Student: The target is a flavodoxin from Elusimicrobiota: MAKKVLVLTGSPRQLGNSALLADAFIQGVKAAGHTAQVFETAFHPVLPCKACDKCWTTGKPCVFKDDFEKLAPMLEEADVLVLCTPLYWFNMTAQLKAAVDKLYAYMKPNAPRKLKIKECVLLSAAEGNEQDGDYEGLKATYKAIADYLKWTDRGMILAGGTWDAGDVIKTGKLKEALELGRTL

The starting minibinder is: GVKELRRLLRSLIRNASDKEKVKKLKKKFKEFVEKNKDEFEDFEGVDLDEFLDDIVEFYKDTKADN

How does it sit?

Tutor: Every structure and outcome here is a computed prediction, with no laboratory measurement behind it. The binder's L5, L9, F29 and F43 gather around the target's loop residue L15, while binder R6 and D42 form salt bridges with target D23 and R13. Along the binder's third helix, F51 meets target L20, A165 and G166, F58 meets L174 and K175, and Y59 meets A24 and Q27.

Student: Will D42H/F58Y let the binder engage the target more strongly?

Tutor: No, far less strongly, by prediction. The edits remove the charge paired with target R13 and add a hydroxyl to the ring beside L174. No reliable pose emerges, so I can't say which is responsible.

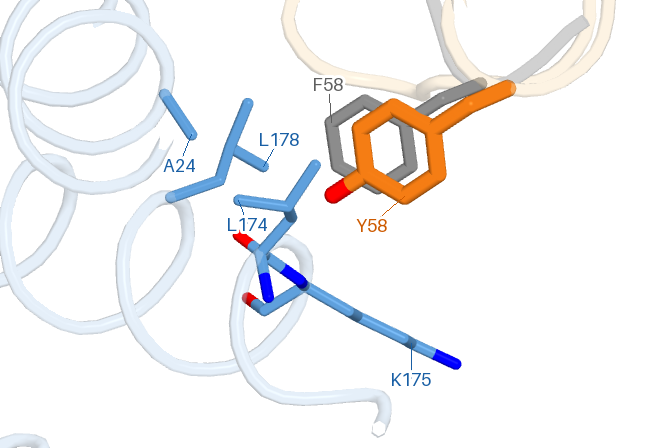
F58Y beside target A24, L174, K175 and L178, with the old side chain gray, the new one orange and target residues blue. Only one of the repeated predictions is pictured each time, with dashes for its possible hydrogen bonds; only those that persist from model to model count as bonds in the text.

Student: How does R14D compare with the incumbent, our best design so far?

Tutor: It probably matches it. The arginine in the first helix has no stable partner, and aspartate only grazes target Q27. Binder R10 gains a salt bridge with target D23 but also approaches the like-charged K30, effects that may cancel.

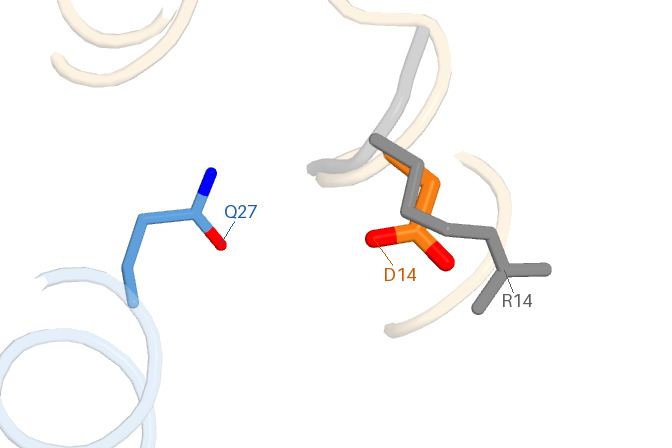
R14D near target Q27.

Student: Is R6L/F51A/F58Y a good or bad idea for binding?

Tutor: Bad; predicted binding drops sharply. Leucine cannot reproduce R6's salt bridge or its hydrogen bond to the target's Q14 backbone, and alanine removes the ring against L20. With F58 also changed and no dependable pose, the cause stays unresolved.

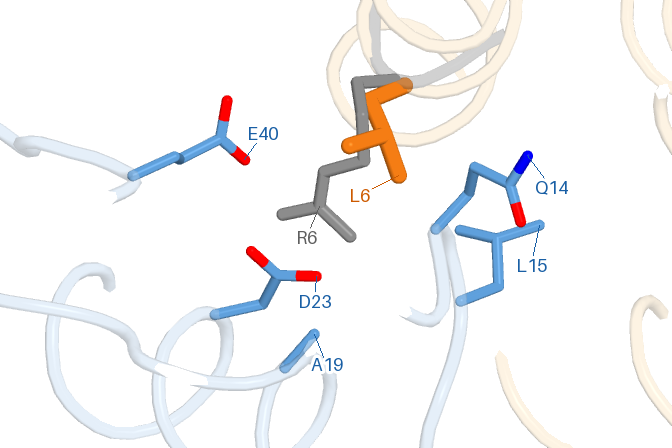
R6L, laid onto the earlier pose, near target Q14, L15 and D23.

Student: Is complex formation favoured or disfavoured by L5K?

Tutor: Disfavoured, in the prediction. Lysine still lies against target L15 and also reaches Q14, but binder R6 loses its hydrogen bond to Q14 and I13 leaves target D23. A long, charged side chain may unsettle the first helix.

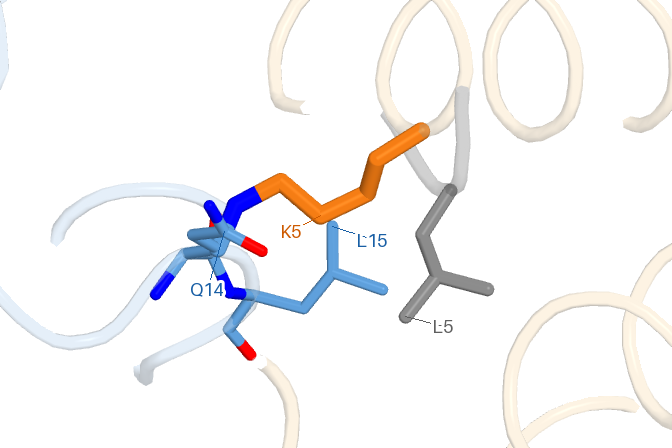
L5K beside target Q14 and L15.

Student: After D65S/N66Q, how well does it bind?

Tutor: Probably about as well as before. Neither tail residue holds the target steadily, and the new glutamine merely brushes target A31.

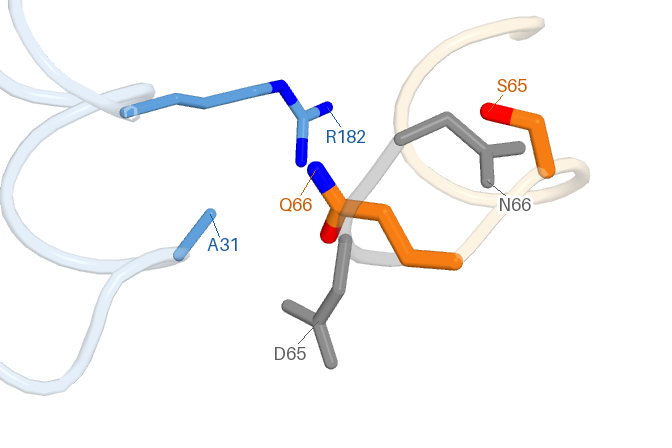
D65S/N66Q, with the old binder laid onto the new pose, near target A31 and R182.

Student: I only have budget for improvements. Does R6N/F58L qualify?

Tutor: It doesn't; predicted binding falls steeply. Asparagine lacks arginine's reach and charge for target D23, and leucine offers less surface toward L174 and K175. Again no pose is trustworthy. Every such collapse so far includes an F58 edit, which is suggestive, though never in isolation.

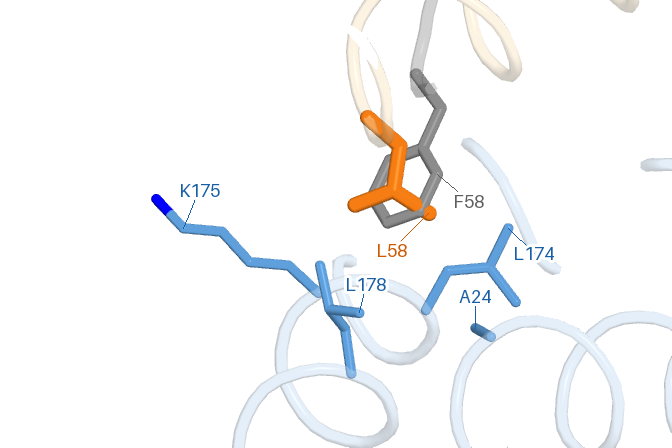
F58L beside target A24, L174, K175 and L178.

Student: Will L5A make it engage more strongly?

Tutor: Yes, more strongly, as modelled, so it enters the incumbent. Alanine hardly reaches target L15, but the binder's F40 now settles against that leucine. I infer that a small residue here makes room for the ring, which lysine would not.

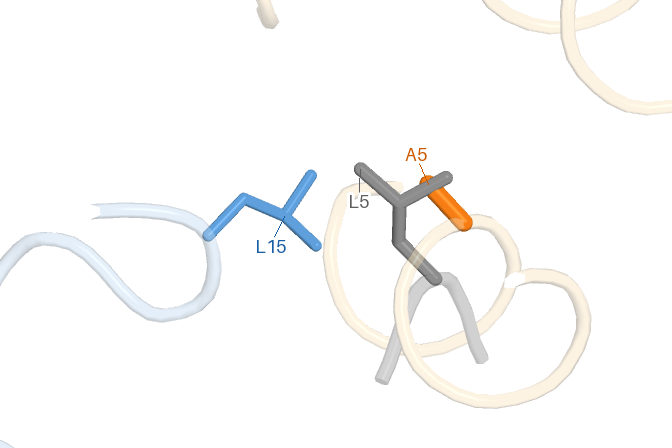
L5A beside target L15.

Student: How does F43L measure up against this incumbent?

Tutor: It probably matches it and isn't kept. Leucine in this binder loop preserves the contact with target L15 but gives up A165, and binder L9 slips off L15. A smaller hydrophobic residue seems adequate here.

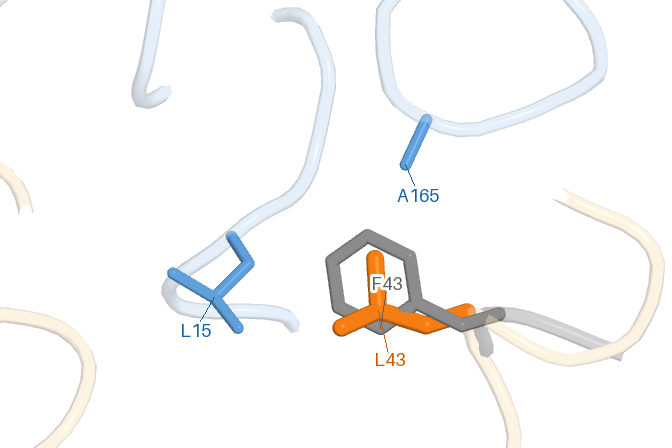
F43L beside target L15 and A165.

Student: F29Y/I55L: good idea or bad?

Tutor: Bad; binding is expected to drop. Position 29, in the second helix, skims target L15 with either ring, and position 55 stays against target I169. Binder L9 loses L15, but that also happens harmlessly with F43L, so the contacts don't explain this result.

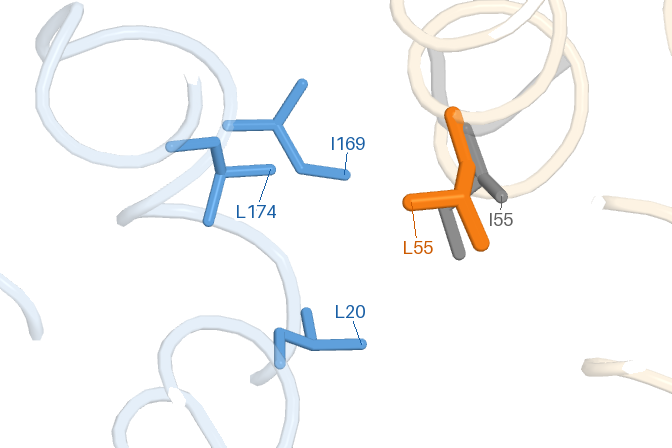
I55L beside target L20, I169 and L174.

Student: Does A5M/D42Q favour or disfavour the complex?

Tutor: It is predicted to disfavour it. Methionine rests on target L15 while binder F40 loses that contact, fitting the idea that position 5 should be small. Neutral glutamine forfeits the salt bridge to target R13, and binder R6 switches from target D23 to E40. Either edit could contribute.

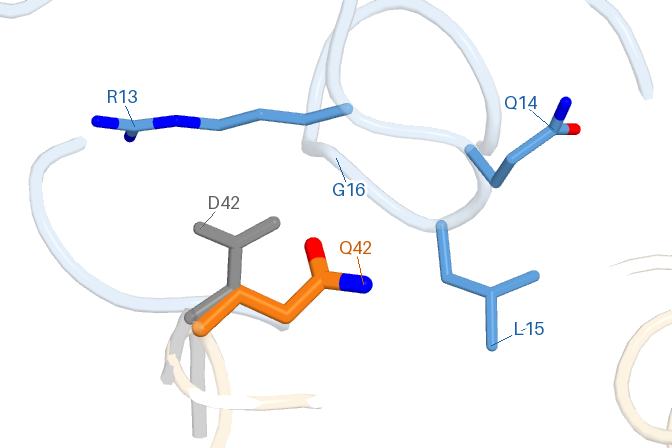
D42Q near target R13, Q14, L15 and G16.

Student: How well does it bind after F51Y/T62F?

Tutor: Probably better than before, and both edits join the incumbent. Tyrosine retains the packing on target L20, A165 and G166, and its hydroxyl allows a hydrogen bond to the L15 backbone. Where threonine touches only target L178, phenylalanine also covers Q27 and A31. Both look useful, but their shares can't be separated.

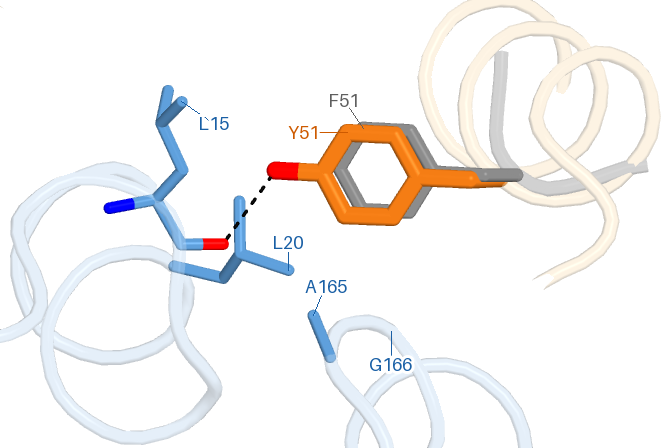
F51Y among target L15, L20, A165 and G166.

Student: Does Y51V/K63S qualify for my budget?

Tutor: It doesn't; computed binding goes far down. Valine holds on to target G166 but loses L20, A165 and the hydrogen bond, and binder F40 comes off target L15. Position 63 has no lasting contact either way, so the missing tyrosine is the likelier cause.

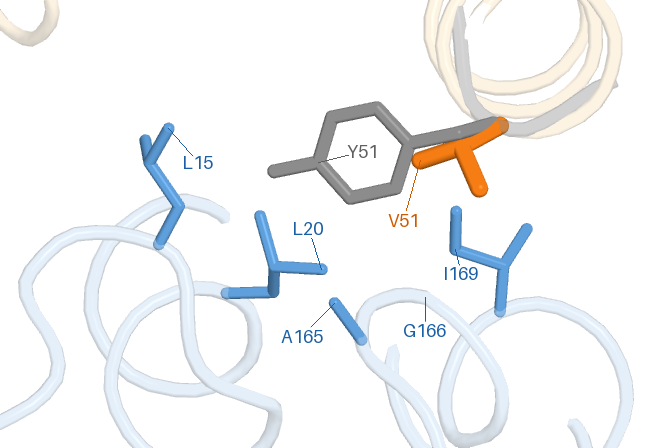
Y51V among target L15, L20, A165, G166 and I169.

Student: Will R6T/D54G strengthen engagement?

Tutor: No, it is predicted to engage about as strongly, and the incumbent stands. Threonine gives up the bonds to target Q14 and D23, and glycine barely meets I169, where aspartate packs. R6 thus seems less essential than its contacts suggest, unless D54G offsets the loss.

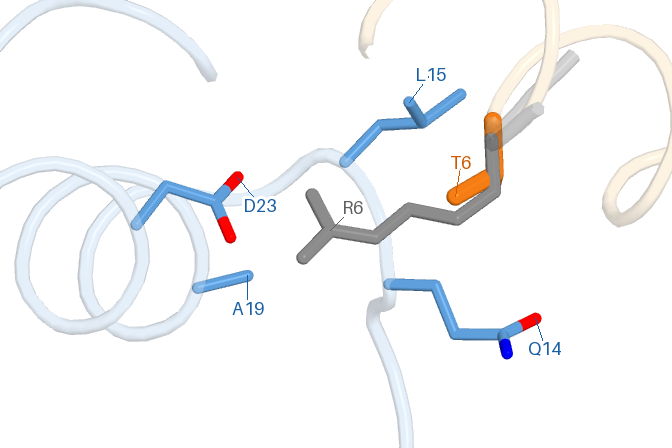
R6T near target Q14, L15, A19 and D23.

Student: How does R10L/D42E/D54G compare with the incumbent?

Tutor: It probably outperforms it, and all three edits carry forward. Leucine lightly touches target D23, where arginine has no steady contact. Glutamate lies against target R13 without the salt bridge, glycine largely withdraws from I169, and binder V2 gains target L15. These small shifts don't clearly explain the gain or single out an edit.

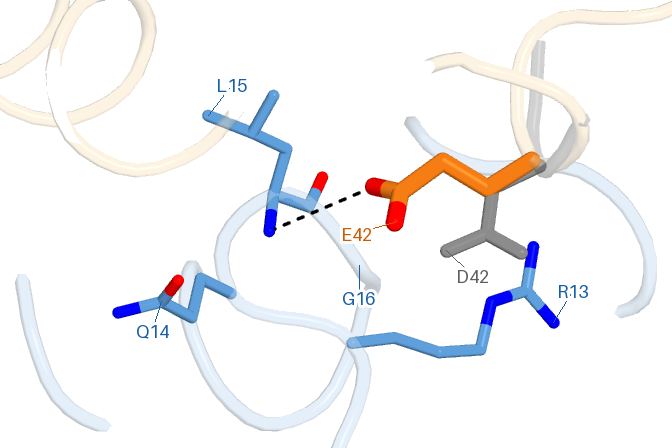
D42E near target R13, Q14, L15 and G16.

Student: Is F40M/V46I a good or bad idea?

Tutor: Bad; modelled binding drops. In the binder's loop, isoleucine meets target D164 just as valine does, but methionine only skims L15, and binder V2 loses L15 too. Flexible methionine may cover that leucine less well than a ring, though the edits aren't separated.

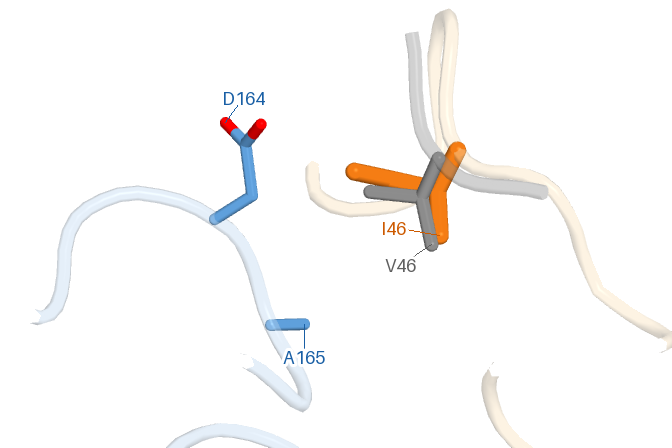
V46I beside target D164 and A165.

Student: Which design is best overall?

Tutor: The one carrying L5A/R10L/D42E/F51Y/D54G/T62F, predicted with a confident interface to bind far better than the start: GVKEARRLLLSLIRNASDKEKVKKLKKKFKEFVEKNKDEFEEFEGVDLDEYLDGIVEFYKDFKADN

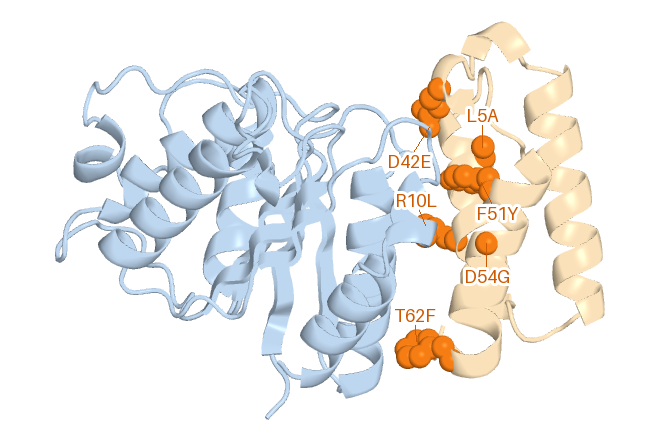
The final complex, with the target pale blue, the binder pale orange and side chains that differ from the start as orange spheres.

Student: So what does this target want from a binder?

Tutor: The predictions favour a hydrophobic cradle for target L15, built from binder V2, L9, F29, F40 and F43, with a small residue at 5. They also favour aromatics along the third helix: Y51 on target L20 and bonded to the L15 backbone, F58 on L174 and K175, Y59 bonded to the A24 backbone, and F62 across Q27, A31 and L178. Binder I55 adds nonpolar packing on target L20 and I169.

Salt bridges from binder R6 to target D23 and E50 to K170 remain, though R6 appears replaceable, and the tail tolerates the edits tried. The predictions argue against long side chains at 5 and small ones at 51, and for caution in replacing F40 or F58, whose edits always come with others.